# A nanobody against a GFA family protein

The surface this nanobody covers on its target, a GFA family protein from Pleomorphomonadaceae, is a patch of strands together with several loops, a little helix and an acidic C-terminal tail.

Target sequence: MTGHVLTGGCLCGSIRYEFDASEAVVDLCHCATCRKSTGGATVAWAQVKPSAFALTRGVPAKYQSSSKGWRHFCGRCGGQLFMSDPAGHSIGVTVGSLDDADAVTLSAHGWDGSRPRWLCLSDDLPRYPADPPYDEVD

Starting nanobody: QVQLVESGGGLVQPGGSLRLSCVDSRSSDSIYTMNWYRQAPGKERELVAALSDDGNTYYADSVKGRFTISRDNAKNTVYLQMRDLKPEDTAVYYCNLKILFSRRRTPWGQGTQVTVSS

Co-folded model of the target and the binder:
Amino acid sequence: MTGHVLTGGCLCGSIRYEFDASEAVVDLCHCATCRKSTGGATVAWAQVKPSAFALTRGVPAKYQSSSKGWRHFCGRCGGQLFMSDPAGHSIGVTVGSLDDADAVTLSAHGWDGSRPRWLCLSDDLPRYPADPPYDEVD
Amino acid sequence: QVQLVESGGGLVQPGGSLRLSCVDSRSSDSIYTMNWYRQAPGKERELVAALSDDGNTYYADSVKGRFTISRDNAKNTVYLQMRDLKPEDTAVYYCNLKILFSRRRTPWGQGTQVTVSS
Repeated sequence: MTGHVLTGGCLCGSIRYEFDASEAVVDLCHCATCRKSTGGATVAWAQVKPSAFALTRGVPAKYQSSSKGWRHFCGRCGGQLFMSDPAGHSIGVTVGSLDDADAVTLSAHGWDGSRPRWLCLSDDLPRYPADPPYDEVD
Repeated sequence: QVQLVESGGGLVQPGGSLRLSCVDSRSSDSIYTMNWYRQAPGKERELVAALSDDGNTYYADSVKGRFTISRDNAKNTVYLQMRDLKPEDTAVYYCNLKILFSRRRTPWGQGTQVTVSS
């Protein structure tokens, strides 16, 4: 199956990546941790398997934001790029670091119970007070 | 994968307290959110509280200020402390874990019954 490869990186260009977006799931996360880590009001994440993701330039700095969660960012310009866990189950790429942010389609809102009251969004997408459902029908 | 086992339910009078426990025996090498749901007879299962690995919390409006979710990592146990219980809190309570950025979650357990009657 031929993938749909998206590219991105930090503001200064020191860190670049690519990933196969053919099975990517994209959600907005309105949680407080996403706001504090990026400084943005909300963060859209493209969720992919680690095997679909590769760094193509540079090595990001990282910060352990929870017992298992690592947030990767450019140590030179501060651009927040992706999040990973040590088990290697998933990679979350910030949509804001994509070269073409319009190349993805948003599927849901997570942690909508924590969304700043002034952030008004009018789409018809599913909204979950905490994590979106991650159930697999297998 | 691992089954989550809920405990700590029971019969209490209105205004009473209970502390529910959820034991997870699986390896904790993934990022996950801990959730408590409840389901009253004839109603859909609803999320009442959630706690992310990095400390974000959610409480349903109906329980905010009365319920507290917490976690003891050393014991792989999630707690739901319920105070000022009301008859409308009567339900079977289930815990569930959701792994960050994963399409997997643990199967539902049998739950623990909480009954608040005058």

All structures and binding effects here are computed rather than measured. Numbering runs sequentially along each chain, without an antibody scheme.

At the outset, CDR1 lies against target Lys68 and His89, and CDR2 against target Thr33, Ser66 and Trp111. CDR3 sets its Phe101 on the strands around target Trp45 and Met83 and reaches toward the tail. Each variant is compared with its parent, the best design so far.

## D53P + I99V

Proline in CDR2 and valine in CDR3 together leave predicted binding about level. Binder Asp53 hydrogen-bonds to target Ser66, Ser67 and the Lys68 backbone, whereas proline only grazes Ser66. Valine gives up Ile99's faint contacts. Binder Asp54 trades its hydrogen bond to target Thr33 for one to Ser65, which may compensate. Neither replacement is kept.

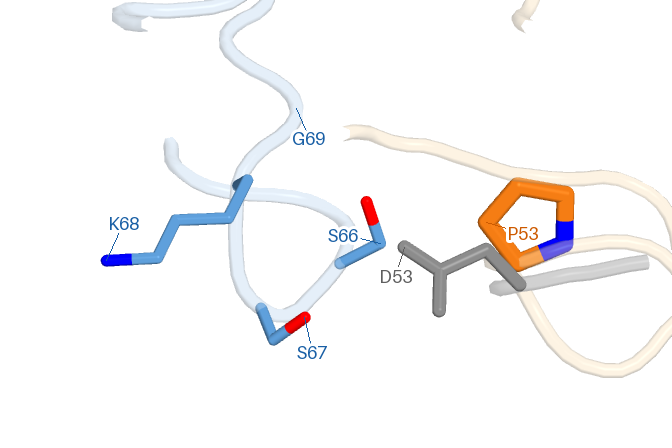
D53P beside target Ser66, Ser67 and Lys68, with the old side chain gray, the new one orange and target residues blue. These views use one predicted model apiece and draw its polar contacts as dashes; some don't hold up in repeat predictions, and the text doesn't count them.

## R104H

Histidine at CDR3 position 104 makes no appreciable predicted difference. The arginine merely brushes target His89, Tyr134 and Glu136, and histidine brushes Asp138. Neither appears to contribute much, and the parent stands.

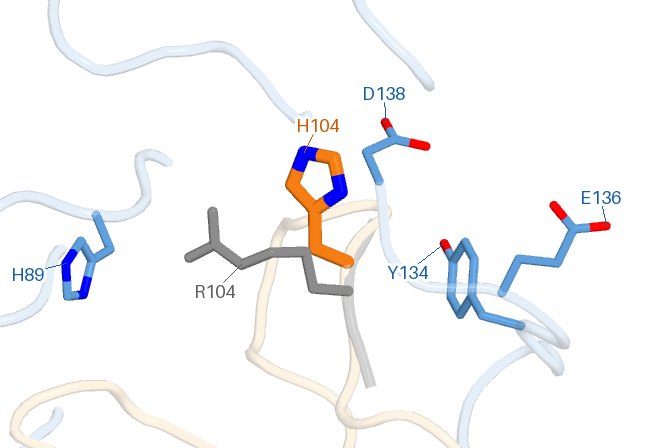
R104H with target His89, Tyr134, Glu136 and Asp138.

## R103D

Reversing the charge at CDR3 position 103 brings a predicted loss. Arg103 rests on target Val25, but the variant cannot be placed reliably, so its contacts are unknown. Repulsion from the acidic surroundings is a possible cause. Arginine stays.

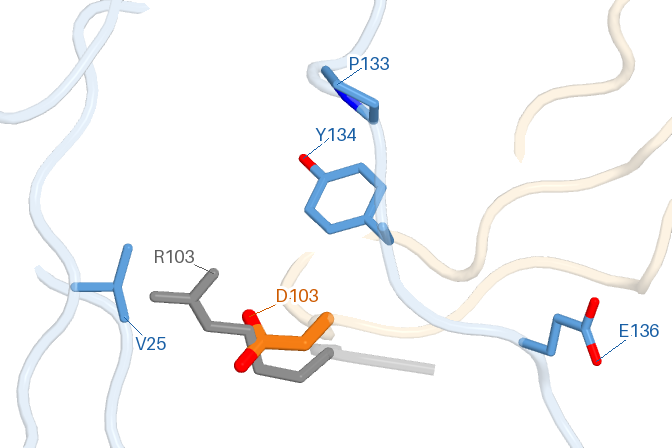
R103D with target Val25, Pro133, Tyr134 and Glu136.

## N56I

With isoleucine at CDR2 position 56, predicted binding is essentially unchanged. Asn56 lies against target Cys31 and Trp111 and hydrogen-bonds to target Ala32 and Thr33. Isoleucine retains only Trp111, and binder Asp54 loses its salt bridge to target Arg71. Nonpolar packing, including a new contact between binder Phe101 and target Ile91, may offset this. The replacement is set aside.

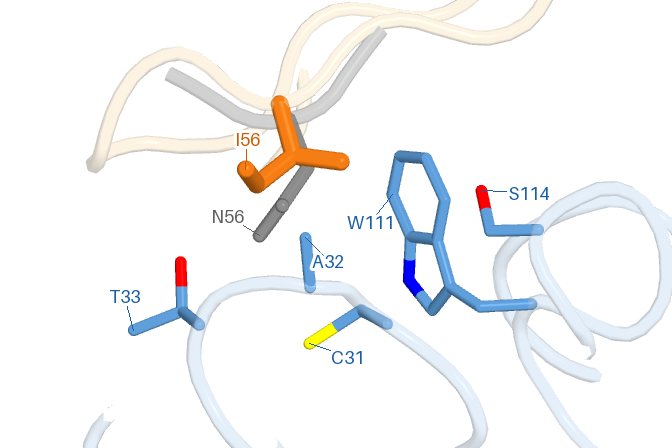
N56I among target Cys31, Ala32, Thr33 and Trp111.

## L100I

Exchanging leucine for its isomer at CDR3 position 100 yields a large predicted gain. Locally, contact diminishes: Leu100 packs against target Met83 and bonds through its backbone to Ser90, while isoleucine only skims Ser90, Asp131 and Tyr134.

Farther along the loop, however, binder Arg104 settles on target Val137, and binder Arg105 exchanges packing on Asp135 for backbone-to-backbone hydrogen bonds with Asp135 and Val137. Isoleucine branches closer to the main chain and restricts it more, so it may favor a loop shape that pairs with the tail. This variant becomes the parent.

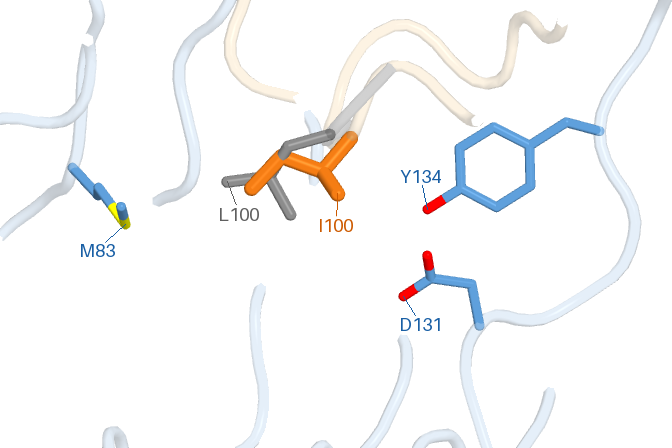
L100I with target Met83, Asp131 and Tyr134.

## P107I

A large predicted loss follows when isoleucine replaces Pro107 at the end of CDR3. Packing shifts from target Glu136 to Val137, and binder Thr106 now pairs with the tail's backbone. Meanwhile binder Phe101 loses contact with target Ser90, Arg103 its salt bridge to target Asp27, and Arg104 its hold on Val137. Proline's rigid ring probably helps keep the loop aligned, and it is retained.

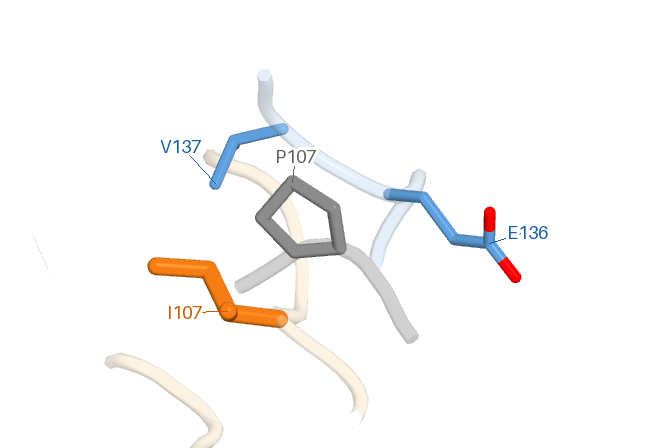
P107I beside target Glu136 and Val137.

## D29Y

Tyrosine at CDR1 position 29 gives a predicted loss. Both old and new side chains lie against target Ala87, but neighboring binder Ser30 loses its hydrogen bond to target His89. The bulky ring seems to disturb the loop without finding another partner, and it is dropped.

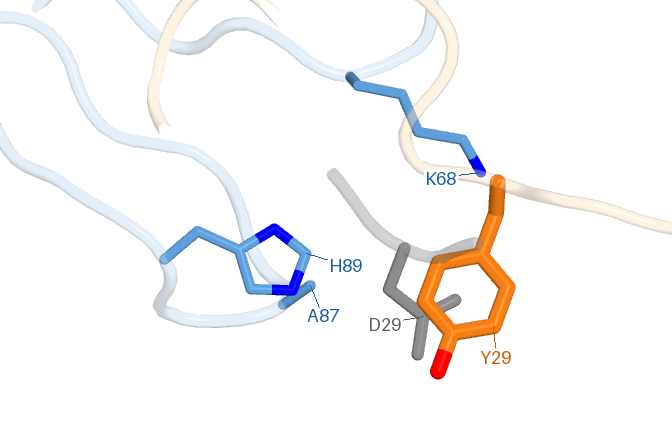
D29Y with target Lys68, Ala87 and His89.

## R104Y + P107S

Tyrosine at 104 and serine at 107, both in CDR3, produce a large predicted loss. The parent's Arg104 and Pro107 pack against target Val137 and Glu136, respectively, whereas their replacements scarcely reach the tail. The salt bridge from binder Arg103 to target Asp27 also goes. This echoes the earlier removal of proline, although the two replacements cannot be separated. Neither is carried forward.

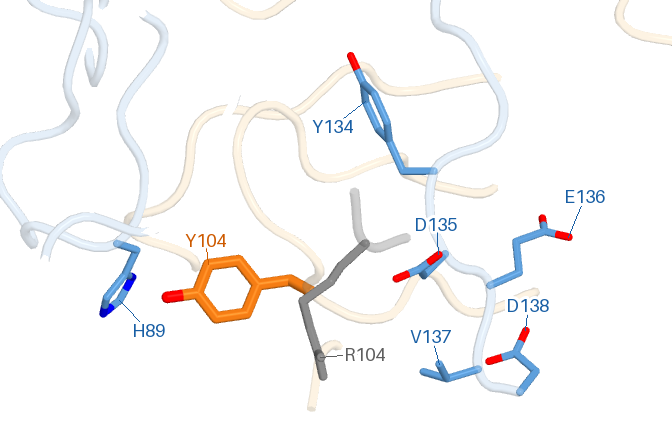
R104Y with target His89 and the tail from Tyr134 to Asp138.

## I31M

Methionine at CDR1 position 31 brings a predicted gain. It preserves isoleucine's contacts with target Lys68, Gly69 and Asp85 and adds Ser84, suggesting that a longer, flexible chain fits better between these segments. Binder Arg103 also gains packing on target Gln47, and binder Pro107 on target Val137. The parent now carries I31M + L100I.

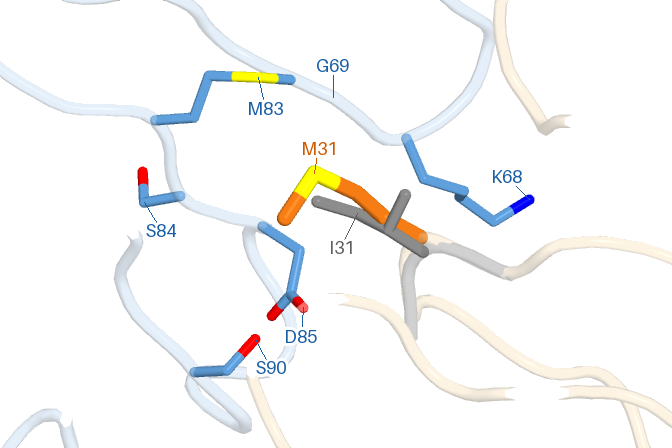
I31M among target Lys68, Gly69, Ser84 and Asp85.

## I100S

Shrinking CDR3 position 100 to serine causes a large predicted loss. In this parent, the Ile100 backbone hydrogen-bonds to target Ser90; serine makes no lasting contact. Binder Met31, Phe101 and Arg103 lose packing on target Ser84, Ile91 and Gln47, respectively. Such scattered effects support a loop-shaping role for isoleucine, which remains.

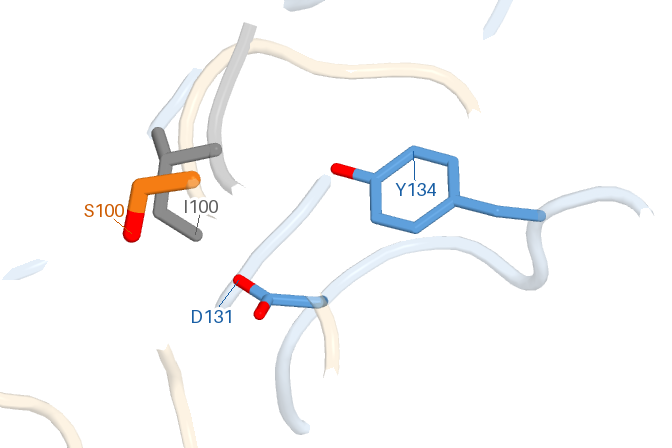
I100S with target Asp131 and Tyr134.

## R105P

Proline at CDR3 position 105 results in a large predicted loss. Arg105 packs against target Tyr134 and Glu136, forms a salt bridge with Glu136, and hydrogen-bonds to the backbone of Tyr134, Asp135 and Val137. Proline offers only packing on Val137. Its missing amide hydrogen and constrained backbone probably prevent pairing with the tail, so the parent stands.

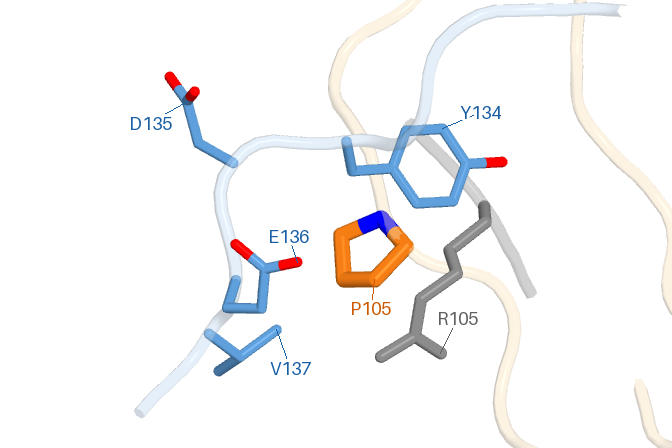
R105P beside target Tyr134, Asp135, Glu136 and Val137.

## R103H

A predicted loss accompanies histidine at CDR3 position 103. Like arginine, it touches target Val25 and Tyr134 and pairs with the Asp135 backbone, and it hydrogen-bonds to Gln47. The salt bridge to target Asp27 is absent, however. Shorter and mostly neutral, histidine seems unable to supply arginine's reach and charge, and it is not kept.

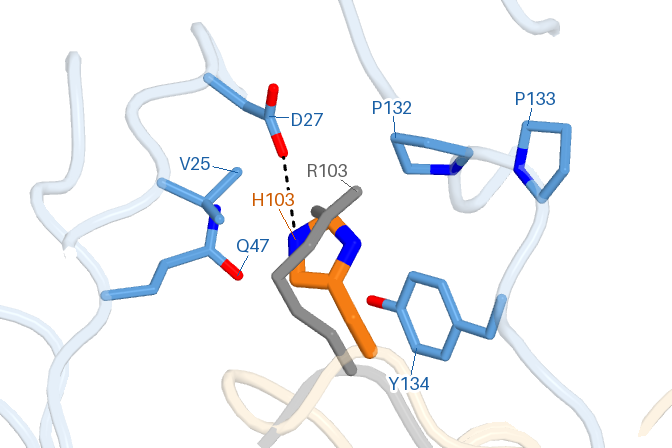
R103H with target Val25, Asp27, Gln47 and Tyr134.

## S30L

Replacing CDR1 Ser30 with leucine leads to a predicted loss. A hydrogen bond to target His89 becomes simple packing. Contacts appear elsewhere, including binder Tyr58 on target Trp111, but binder Phe101 and Arg103 lose packing on target Ser90 and Gln47. The added contacts apparently fail to repay these losses. Serine stays.

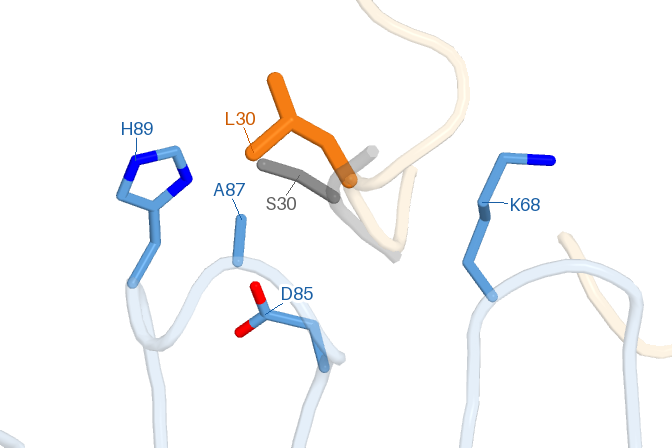
S30L with target Lys68, Asp85, Ala87 and His89.

## D54E + R105Q

Glutamate at CDR2 position 54 and glutamine at CDR3 position 105 together give a predicted gain. Glu54 preserves aspartate's hydrogen bond to target Thr33 and salt bridge to Arg71, and its longer chain also reaches target Ser65 and Met83. Gln105 surrenders the salt bridge to target Glu136 but retains arginine's packing and backbone bonds along the tail.

Elsewhere, binder Ala50 and Tyr58 gain contact with target Trp111, while binder Asp53 loses its bond to target Ser67. Glutamate's reach is a plausible explanation, but neither replacement is tested alone. Both enter the parent.

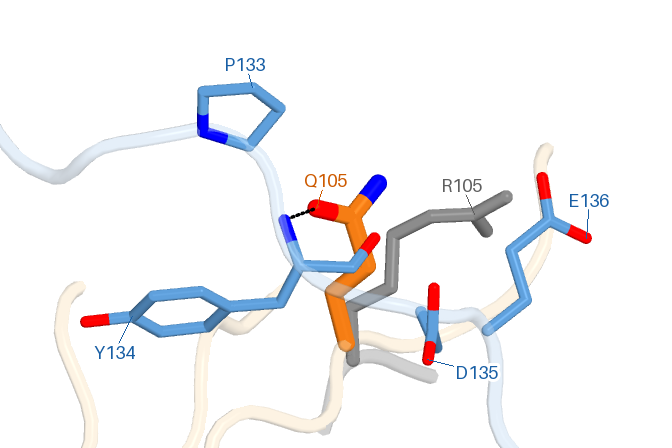
R105Q beside target Pro133, Tyr134, Asp135 and Glu136.

## N56D

Aspartate at CDR2 position 56 is predicted to be roughly neutral. Similar in shape to asparagine, it keeps the hydrogen bonds to target Ala32 and Thr33 and the packing on Cys31 and Trp111. That may explain the tolerance, even though binder Glu54 loses its bond to target Thr33. Asparagine remains.

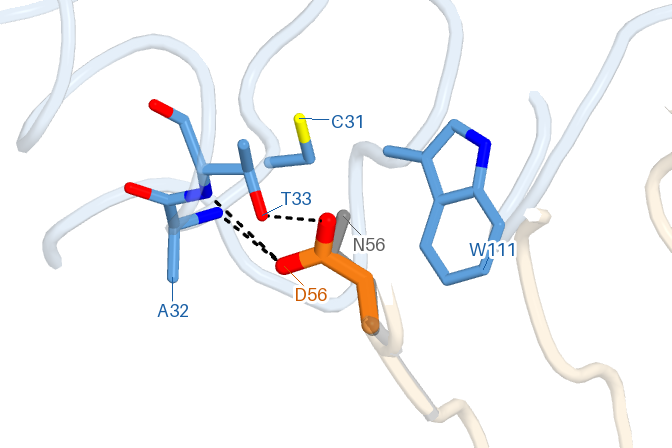
N56D among target Cys31, Ala32, Thr33 and Trp111.

## S30Q

Predicted binding holds steady with glutamine at CDR1 position 30. In this parent, Ser30 only grazes target Lys68, Asp85 and His89, so there may be less to lose than when leucine was tried. Glutamine rests on His89, and binder Ser102 gains a bond to that residue's backbone, without evident benefit. The parent is retained.

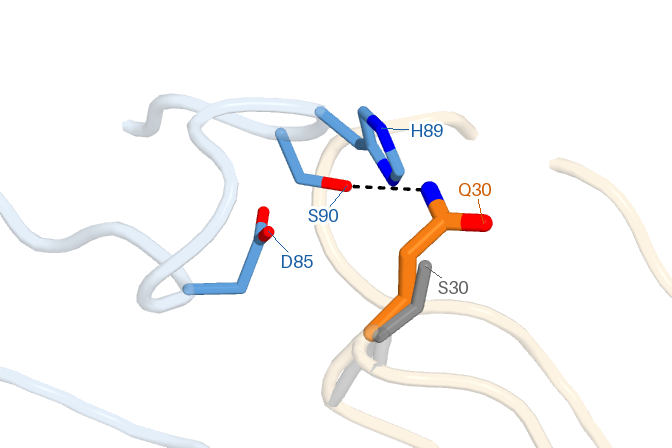
S30Q with target Asp85, His89 and Ser90.

## R103T

Threonine at CDR3 position 103 incurs a large predicted loss. Arginine lies along target Val25, Gln47 and Tyr134, hydrogen-bonds to Gln47 and forms a salt bridge with Asp27. Threonine makes only a backbone bond to target Asp135, on which binder Arg104 no longer packs. A short, neutral side chain presumably cannot span strands and tail. Arginine stays.

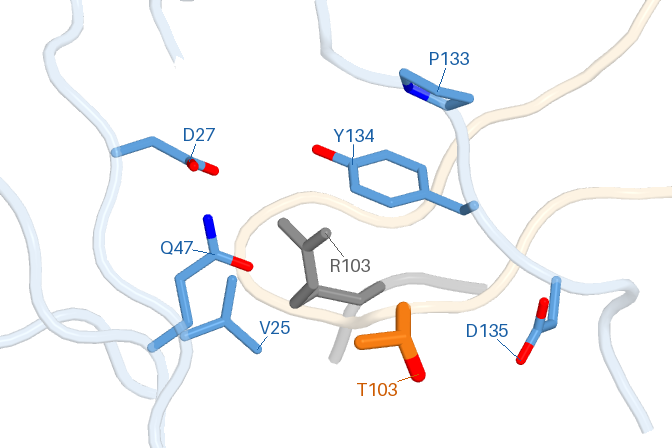
R103T with target Val25, Asp27, Gln47, Tyr134 and Asp135.

## I31M + D54E + L100I + R105Q

The best design overall combines these replacements, with a large predicted gain over the start and a confidently modelled interface.

Final sequence: QVQLVESGGGLVQPGGSLRLSCVDSRSSDSMYTMNWYRQAPGKERELVAALSDEGNTYYADSVKGRFTISRDNAKNTVYLQMRDLKPEDTAVYYCNLKIIFSRRQTPWGQGTQVTVSS

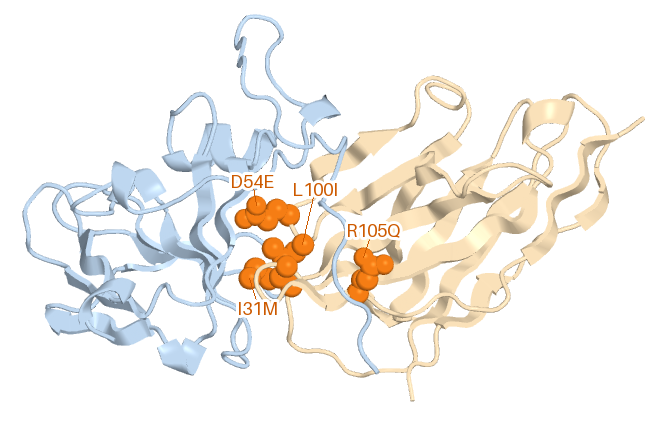
The final complex, with the target pale blue, the binder pale orange and side chains that differ from the start as orange spheres.

## What this target wants from a binder

The predictions favor a CDR3 that engages both strands and tail. Binder Phe101, never varied here, supplies an aromatic ring for the patch around target Trp45 and Met83. Position 103 favors long, positive arginine, which reaches target Asp27. Isoleucine at 100 and proline at 107 appear to shape the loop. Position 105 seems to need a backbone able to pair with target Asp135 and Val137, while its charge is dispensable, at least alongside Glu54.

In CDR1, the predictions favor flexible, nonpolar methionine at 31. In CDR2, the preferred design has an acidic side chain at 54 facing target Arg71, with nearby residues gathered around target Trp111. Binder position 56 tolerates both isoleucine and aspartate.

The predictions argue against shorter side chains at binder position 103, serine at 100, proline at 105, removal of Pro107, tyrosine at 29 and leucine at 30. They also favor judging a replacement by the whole loop, since its most useful contacts may form several residues away.